# An antibody Fv against a DUF1161 domain-containing protein

The starting design is an antibody Fv modelled against a DUF1161 domain-containing protein from Pseudomonadota, with both variable domains touching the target. All structures here are computational predictions, and every outcome is an assessment of the modelled interface rather than a measurement.

Target: MRKLLLVLIPCGAAFAGSLDMSTLACKNLKINSATTLSDIQNNCVIKKQETAKGLYEVEFVNDATKKEVTCSFPSNDPKALLNSCK

Starting design: VH: QVQLVQSGAEVKKPGASVKVSCKASGYTFTDYLINWVRQAPGQGLEWMGWINPEFGNTNYAQKVQGRVTMTADTSTSTAYMDLRSLRSDDTAVYYCARLPMISGGGSSPGIDVWGQGTTVTVSS VL: DIVMTQTPLSLSVTPGQPASISCKSSQSLLNYDGKNKLYWYLQKPGQPPQLLIYEASNRFSGVPDRFSGSGSGTDFTLKISRVEAEDVGIYYCMQDKDFPATFGQGTKVEIK

The predicted pose of the binder on its target:
């Protein structure tokens, strides 16, 4: 069984590949399927947040790679769980 | 038992560099950030930066940005702090200290275990 | 940077008496999850700092229950219900809500 890299591949989107969640971190936060919206808001450098097509999207800097990543959540509830990242 | 053991005292001249080591034992090295904190004689504590040993990424305090390099060797569970272009006001005790990585919703004790400190004296 | 201000800077205490140390931050340390990113450390003479209280009010493992932390937002307090000889040293508050992490200037506690 592979490492539990539950890559929440965006539905209906044609991707060249899945984002490797194992390198996704902000400060001492490891970002995974248990990550909440508030975890991202508390620990990451946020570039942009907005509702898009029924999802709440957050763009932030991945400290591990210094590159920007966008993750979606089902709502703007602080306890909303991570849906997917691109 | 959890330990961070640092290299010994250093005496340096202005303009030189110093590299302090911090050997971790008793825990999974890649589960923690390593912070570096210094304390000038008779002064308080000053955070210098952290390194994530798993990925090698760092965050440096602005005051030392450009003069410091923090590295980690996961095969030896050892973190390093290299401070260049030393000045007399870099005279301090330098500490490494660990900060647990957390997963979503987790509580964090913050910086919980400190090395014994390394005295660096910069004098002409 | 978040400035941390401790009062008093020095405290002389009769053994067995209580002590109280204030820490004020220039910005709220309260995170979105309701946790305050405020920590208390004791640095005994000749030793590295050791963690006493995390997230404002939680005692770290092995810390005696005579130590307690309270407060939220910008105002925090460390209390020692009965000061003992081994409690001598310099107490620091620290925040890691925003990096750079910052420390108060320290409160020296000594026995008179």
């Amino acid at each position: 069984m592979r490492k539990l890299l539950l890559v929440l591949i965006p539905c209906g989107a044609a991707f060249a590949g899945s984002l490797d969640m194992s390198t996704l971190a902000c400060k001492n936060l490891k970002i995974n399927s248990a990550t909440t919206l508030s975890d991202i808001q508390n620990n990451c450098v946020i570039k942009k947040q907005e509702t898009a097509k029924g999802l709440y999207e957050v763009e932030f800097v991945n400290d591990a790679t210094k590159k920007e990543v966008t993750c979606s959540f089902p709502s703007n509830d602080p306890k909303a769980l991570l849906n997917s990242c691109k | 038992q959890v330990q961070l053991v640092q290299s010994g005292a250093e005496v340096k001249k202005p303009g030189a560099s110093v590299k302090v080591s911090c050997k971790a034992s008793g825990y999974t090295f890649t589960d923690y950030l390593i912070n570096w904190v210094r304390q000038a004689p008779g002064q308080g504590l000053e955070w210098m930066g952290w390194i994530n040993p798993e990925f090698g990424n760092t965050n440096y305090a602005q005051k030392v940005q450009g003069r410091v390099t923090m590295t980690a060797d996961t095969s030896t569970s050892t973190a390093y702090m290299d401070l260049r272009s030393l000045r007399s006001d870099d005279t301090a005790v330098y500490y490494c200290a660990r900060l647990p990585m957390i997963s979503g919703g987790g509580s964090s004790p913050g910086i919980d275990v400190w090395g014994q400190g390394t005295t660096v004296t910069v004098s002409s | 940077d978040i400035v941390m201000t401790q009062t008093p800077l020095s405290l002389s205490v009769t053994p067995g008496q209580p002590a109280s140390i204030s820490c004020k931050s220039s910005q709220s340390l309260l995170n979105y999850d309701g946790k305050n990113k405020l920590y208390w450390y004791l640095q005994k003479p000749g030793q590295p700092p050791q963690l006493l209280i995390y997230e404002a009010s939680n005692r770290f493992s092995g810390v005696p229950d005579r130590f307690s932390g309270s407060g939220s937002g910008t105002d925090f307090t460390l209390k020692i219900s009965r000061v003992e000889a081994e409690d001598v040293g310099i107490y620091y508050c620290m925040q890691d809500k925003d990096f750079p992490a910052t420390f108060g200037q320290g409160t020296k506690v000594e026995i008179k």

Numbering is sequential along each chain. Binder residues are marked VH or VL, and unmarked residues belong to the target.

CDR-H3 runs along the target loop from Lys27 to Lys30, with VH Ile102 pairing backbone to backbone with Asn28 and Lys30. CDR-H1, CDR-H2 and CDR-L3 also meet this loop, and VH Asp31 forms a salt bridge with Lys30. To the sides, CDR-H2 covers Ser22, Thr23, Asp63 and Ala64, while CDR-L1 meets helical Ser38 and Asn42. Each mutant is made from and compared with the incumbent, the best design so far.

## CDR-H1, CDR-H3 and the Lys27 loop

With tyrosine in place of VH Leu33 and threonine in place of VL Tyr32, the binder is predicted to bind far less tightly. The leucine rests against Lys27 and Asn28, while the original tyrosine touches Ser38 and hydrogen bonds through its backbone to Asn42. The mutant has no reliable placement, and neither edit can be blamed individually.

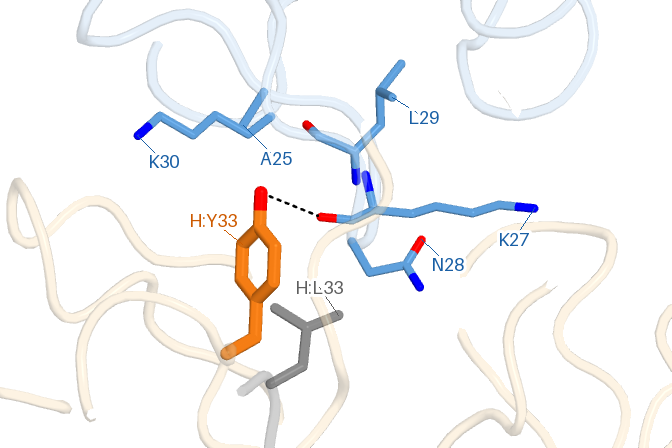
Tyrosine in place of VH Leu33 near Lys27, Asn28 and Lys30, with the old side chain gray, the new one orange and target residues blue. The close-ups each come from a single predicted structure, whose polar contacts are dashed; a bond that most other predictions lack is treated as absent in the text.

For the mutant pairing tyrosine in place of VH Leu33 with asparagine in place of VL Asp33, predicted affinity declines steeply. The aspartate only grazes Ser38 and Asn42, yet docking is again uncertain. The shared tyrosine may be hard to accommodate in this background.

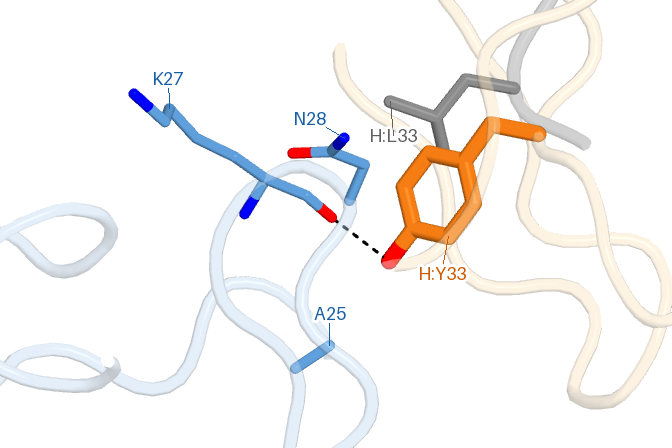
Tyrosine in place of VH Leu33 near Ala25, Lys27 and Asn28.

Modelled binding with glycine in place of VH Leu99, at the base of CDR-H3, trails far behind the incumbent's. No dependable complex emerges. Glycine removes the side chain lying against Asn28 and probably loosens the loop.

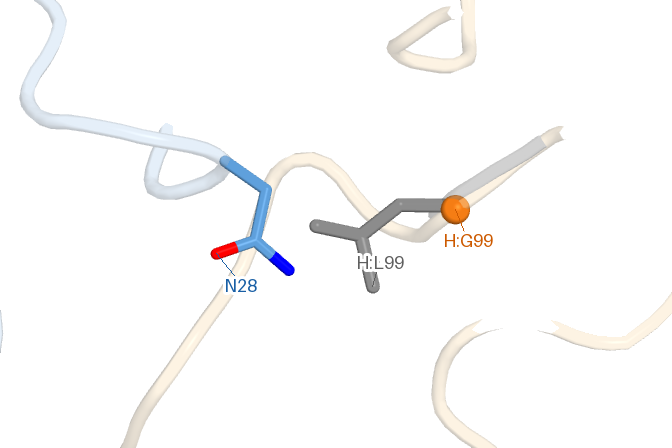
Glycine in place of VH Leu99 near Asn28, superimposed on the incumbent's pose.

With glutamate in place of VH Leu33 and phenylalanine in place of VH Ile102, predicted binding is much weaker. Both original side chains touch Asn28, and the mutant's position is unresolved. Burying a carboxylate could be costly, although the phenylalanine may also contribute.

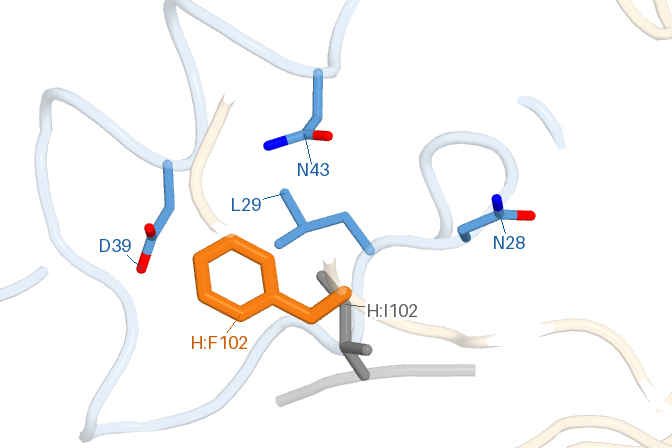
Phenylalanine in place of VH Ile102 near Asn28, Leu29, Asp39 and Asn43.

For tyrosine in place of VH Pro100 and leucine in place of VH Ile102, computed affinity falls sharply. The original residues both hydrogen bond to Asn28 through their backbones, and the mutant docks unconvincingly. Losing proline's rigidity and isoleucine's β-branch may disturb that alignment.

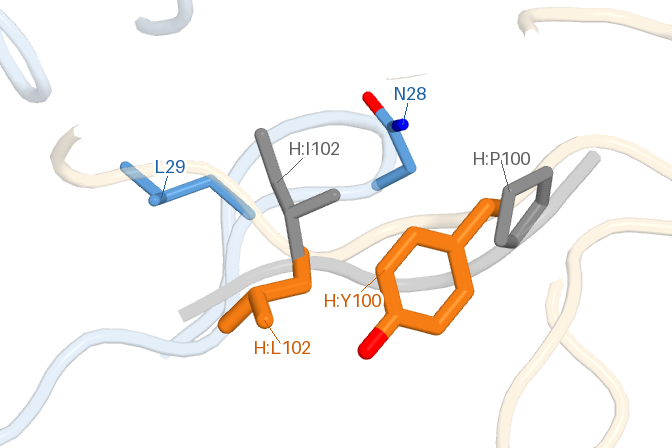
Tyrosine in place of VH Pro100 and leucine in place of VH Ile102 near Asn28 and Leu29, superimposed on the incumbent's pose.

## The flanking surfaces and the CDR-H3 tip

Predicted binding with aspartate in place of VH Ser103 and isoleucine in place of VL Tyr32 resembles the incumbent's. Aspartate inherits the hydrogen bond to Asn32. Isoleucine trades Ser38 for Gln41 and Pro78 but keeps the backbone bond to Asn42, which needs no particular side chain. Neither edit is kept.

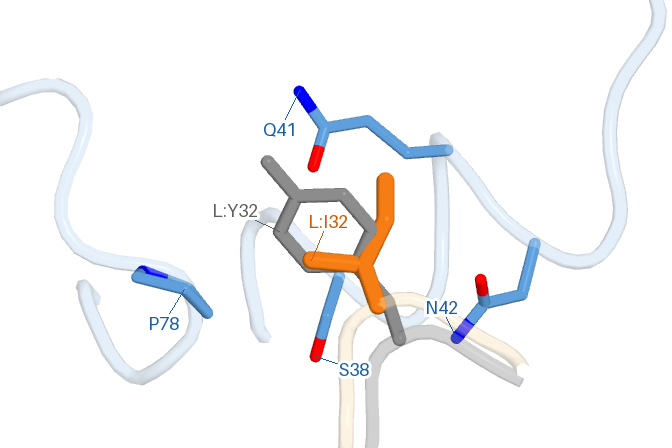
Isoleucine in place of VL Tyr32 near Ser38, Gln41, Asn42 and Pro78.

With threonine in place of VH Phe55, isoleucine in place of VH Gly104 and alanine in place of VL Phe99, the binder is expected to bind about as tightly. The rings' contacts with Ser22, Thr23, Ala64 and Lys27 disappear, as do hydrogen bonds to Asp63 and Asn32. In apparent compensation, isoleucine reaches Ala34, VH Trp50 meets Asp63, and CDR-L1 gains hydrogen bonds to Asn42 and Gln49. The incumbent stays.

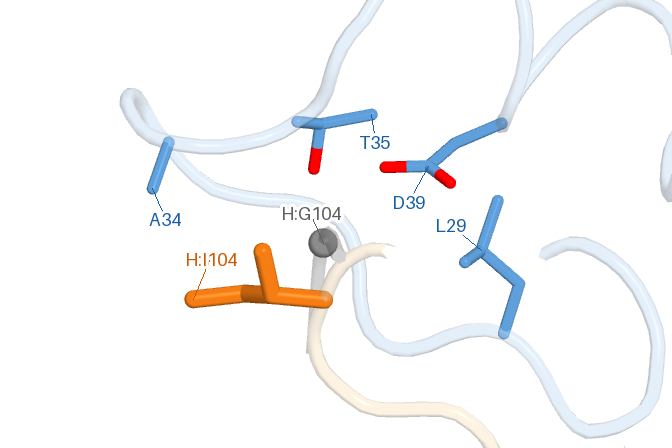
Isoleucine in place of VH Gly104 near Leu29, Ala34, Thr35 and Asp39.

For lysine in place of VH Asn57 and threonine in place of VH Met101, predicted affinity drops greatly. The asparagine bonds to the backbone of Asp63, and the methionine lies along Asn28 and Lys30. The mutant cannot be placed reliably, perhaps because lysine approaches Lys66 or threonine covers too little of the loop.

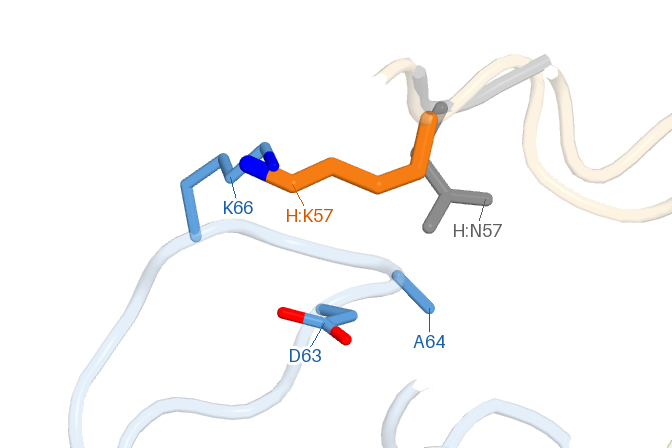
Lysine in place of VH Asn57 near Asp63, Ala64 and Lys66, superimposed on the incumbent's pose.

Modelled binding with aspartate in place of VH Leu33, tyrosine in place of VH Phe55 and leucine in place of VL Phe99 falls far short of the incumbent's. No credible arrangement remains to explain why. An acid at VH position 33 is again a suspect, despite the nearby Lys27.

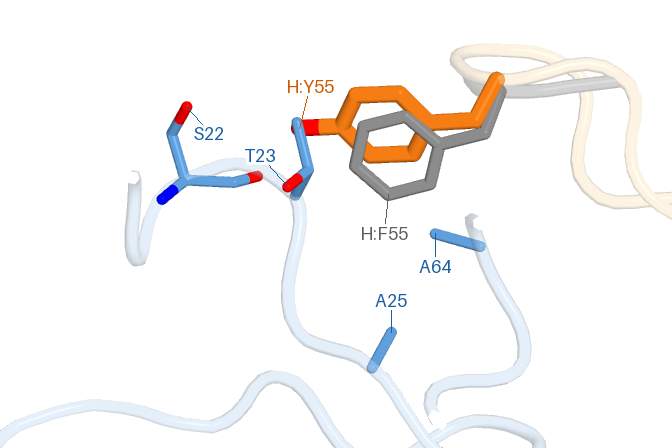
Tyrosine in place of VH Phe55 near Ser22, Thr23, Ala25 and Ala64, superimposed on the incumbent's pose.

With tyrosine in place of VH Ile102 and leucine in place of VL Lys97, predicted binding is about as tight. Tyrosine preserves the backbone pairing and adds a hydrogen bond to Asn43, so a ring can fit here. Lys27 loses its contacts with VL positions 97 and 99 but gains a salt bridge to VL Asp96. These exchanges seem to cancel, and the edits are dropped.

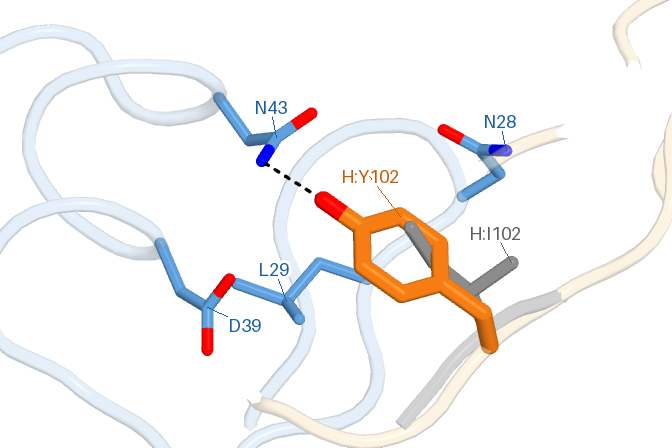
Tyrosine in place of VH Ile102 near Asn28, Leu29, Asp39 and Asn43.

For methionine in place of VH Leu99 and glutamate in place of VH Ser108, computed affinity declines severely. The leucine touches Asn28 and the serine just brushes it. The mutant's docking is doubtful, possibly because longer side chains crowd that asparagine.

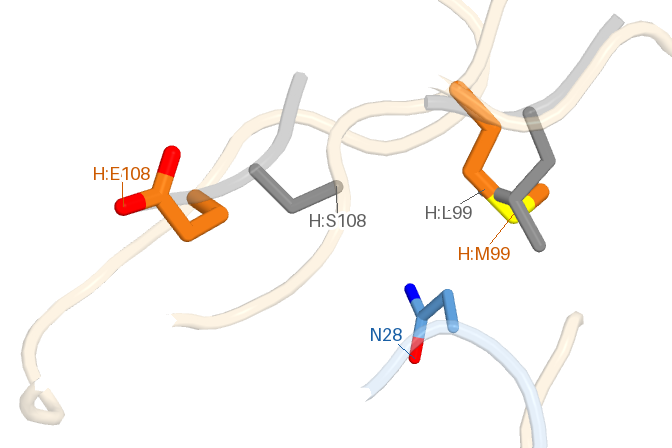
Methionine in place of VH Leu99 and glutamate in place of VH Ser108 near Asn28.

Predicted binding with leucine in place of VH Phe55, threonine in place of VL Tyr32 and asparagine in place of VL Asp33 surpasses the incumbent's. Threonine keeps the backbone bond to Asn42 and adds one through its hydroxyl. Leucine only skims Ser22, Leu24 and Ala25, asparagine hardly reaches Asn42, and hydrogen bonds to Asp63 and Asn32 lapse. The new hydroxyl bond plausibly helps, though no edit is isolated. All three are carried forward.

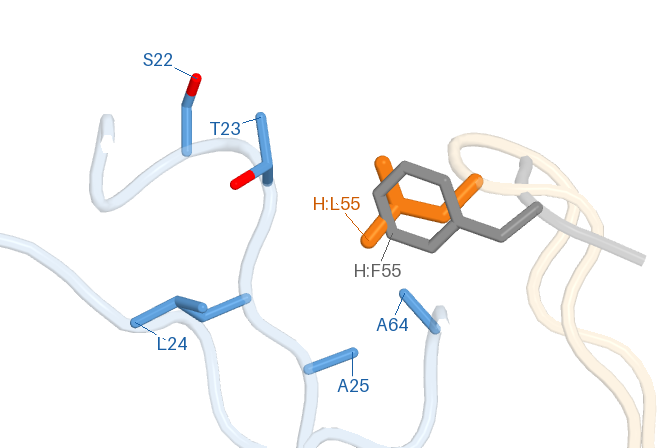
Leucine in place of VH Phe55 near Ser22, Thr23, Leu24, Ala25 and Ala64.

## Around Lys27 and Asn28

With threonine in place of VH Leu33, the binder is predicted to bind much less tightly. Like leucine in this incumbent, threonine touches Asn28, but VL Phe99 loses Lys27. A short polar side chain may underfill the site, although the contacts only partly explain so large a loss.

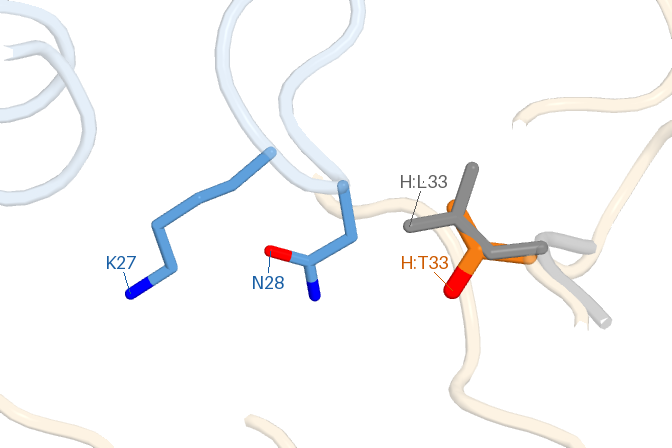
Threonine in place of VH Leu33 near Lys27 and Asn28.

For arginine in place of VH Leu99, isoleucine in place of VL Thr32 and aspartate in place of VL Lys97, expected affinity plunges. The original residues engage Asn28, Asn42 and Lys27 respectively, and no trustworthy complex forms. Since isoleucine was tolerated earlier, the new charges are likelier causes.

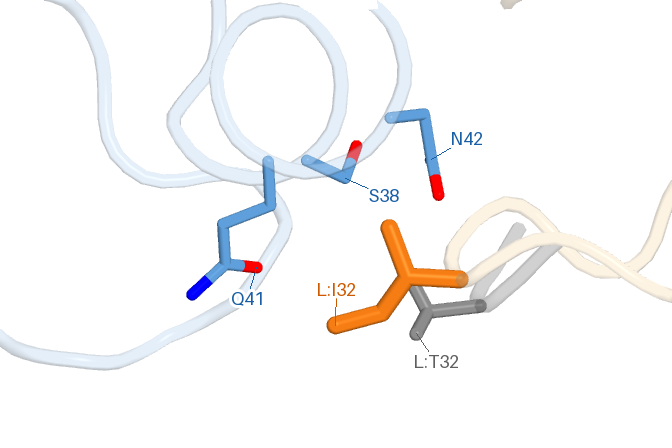
Isoleucine in place of VL Thr32 near Ser38, Gln41 and Asn42, superimposed on the incumbent's pose.

Modelled binding with tyrosine alone in place of VH Leu33 exceeds the incumbent's, and the edit is kept. Where leucine touched only Asn28, the ring also lies against Lys27 and its hydroxyl bonds to that residue's backbone. VH Trp50 gains Asn28 and VH Leu55 gains Thr23, while VH Met101 leaves Asn28. The same tyrosine fared badly twice when VH Phe55 was present, so the smaller leucine may give it room, though the VL background also differs.

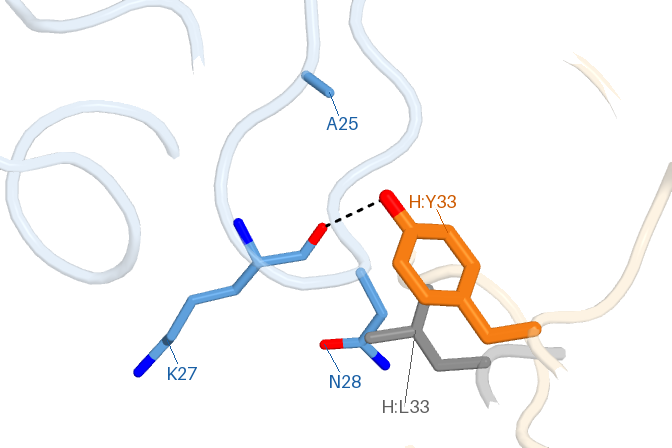
Tyrosine in place of VH Leu33 near Ala25, Lys27 and Asn28.

With threonine in place of VH Ser103 and leucine in place of VL Phe99, predicted binding is tighter. Threonine, like serine, scarcely reaches Asp39, and leucine maintains contact with Lys27. The backbone of VL Asp96 now hydrogen bonds to Lys27, suggesting that CDR-L3 settles more snugly. Credit cannot be divided, and both edits are retained.

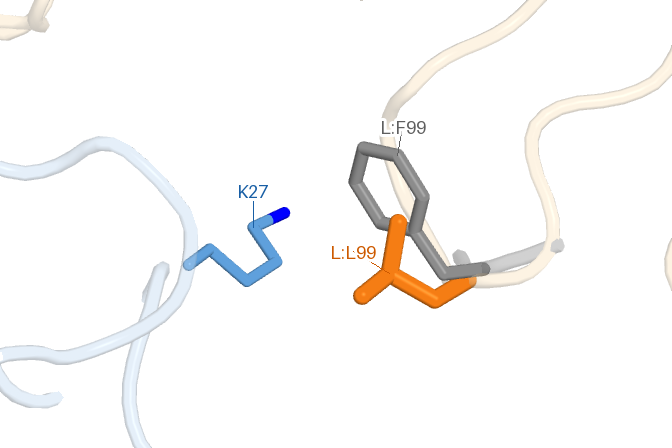
Leucine in place of VL Phe99 beside Lys27.

For tyrosine in place of VH Leu99 and serine in place of VL Asp96, predicted affinity declines heavily. Tyrosine still touches Asn28, serine keeps the backbone bond to Lys27, and VH Met101 regains Asn28, so the contacts do not explain the loss. Strain from the ring or removal of a charge near Lys27 might.

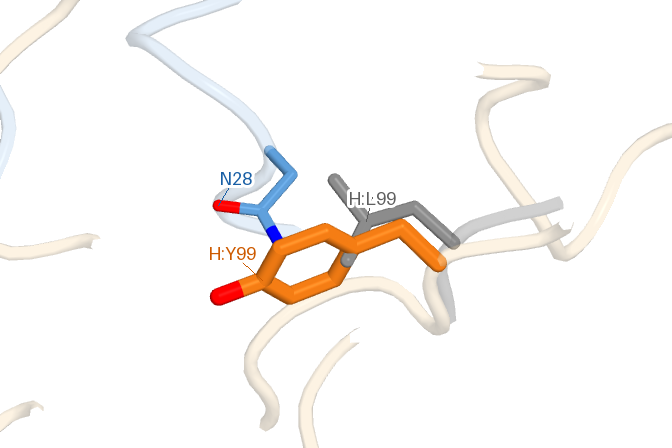
Tyrosine in place of VH Leu99 beside Asn28.

## The interface as a whole

The best design carries VH Tyr33, Leu55 and Thr103 with VL Thr32, Asn33 and Leu99. It is predicted to bind far better than the starting design, with moderate confidence in its interface.

Best design: VH: QVQLVQSGAEVKKPGASVKVSCKASGYTFTDYYINWVRQAPGQGLEWMGWINPELGNTNYAQKVQGRVTMTADTSTSTAYMDLRSLRSDDTAVYYCARLPMITGGGSSPGIDVWGQGTTVTVSS VL: DIVMTQTPLSLSVTPGQPASISCKSSQSLLNTNGKNKLYWYLQKPGQPPQLLIYEASNRFSGVPDRFSGSGSGTDFTLKISRVEAEDVGIYYCMQDKDLPATFGQGTKVEIK

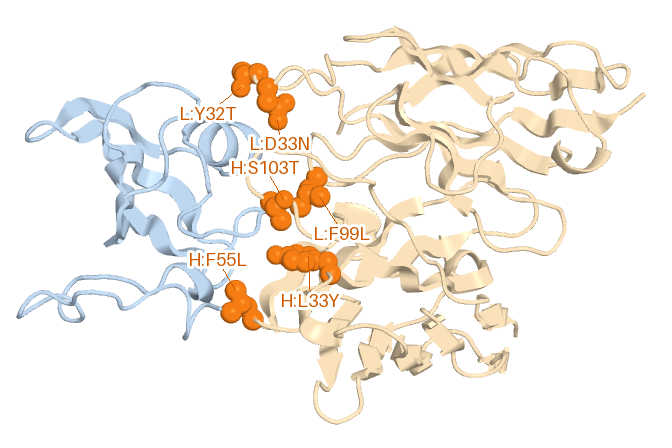
The whole complex, with the target pale blue, the binder pale orange and side chains that differ from the start as orange spheres.

The predictions favor a binder centred on the loop from Lys27 to Lys30. VH Pro100 and Ile102 hold it through backbone hydrogen bonds, with VH Leu99 against Asn28 and VH Met101 against Lys30. Lys27 suits nonpolar neighbors, VH Trp50 and VL Leu99, along with backbone bonds from VL Asp96 and Lys97. Tyrosine is favored at VH position 33, but only in the background containing VH Leu55. On the flanks, the small hydroxyl-bearing VL Thr32 suits Asn42, and VH Asn57 rests against Asp63 and Ala64.

The predictions argue against replacing VH Leu99, since every mutant doing so fares far worse, and against short polar or acidic residues at VH position 33. Of these warnings, only glycine at the former and threonine at the latter rest on single edits.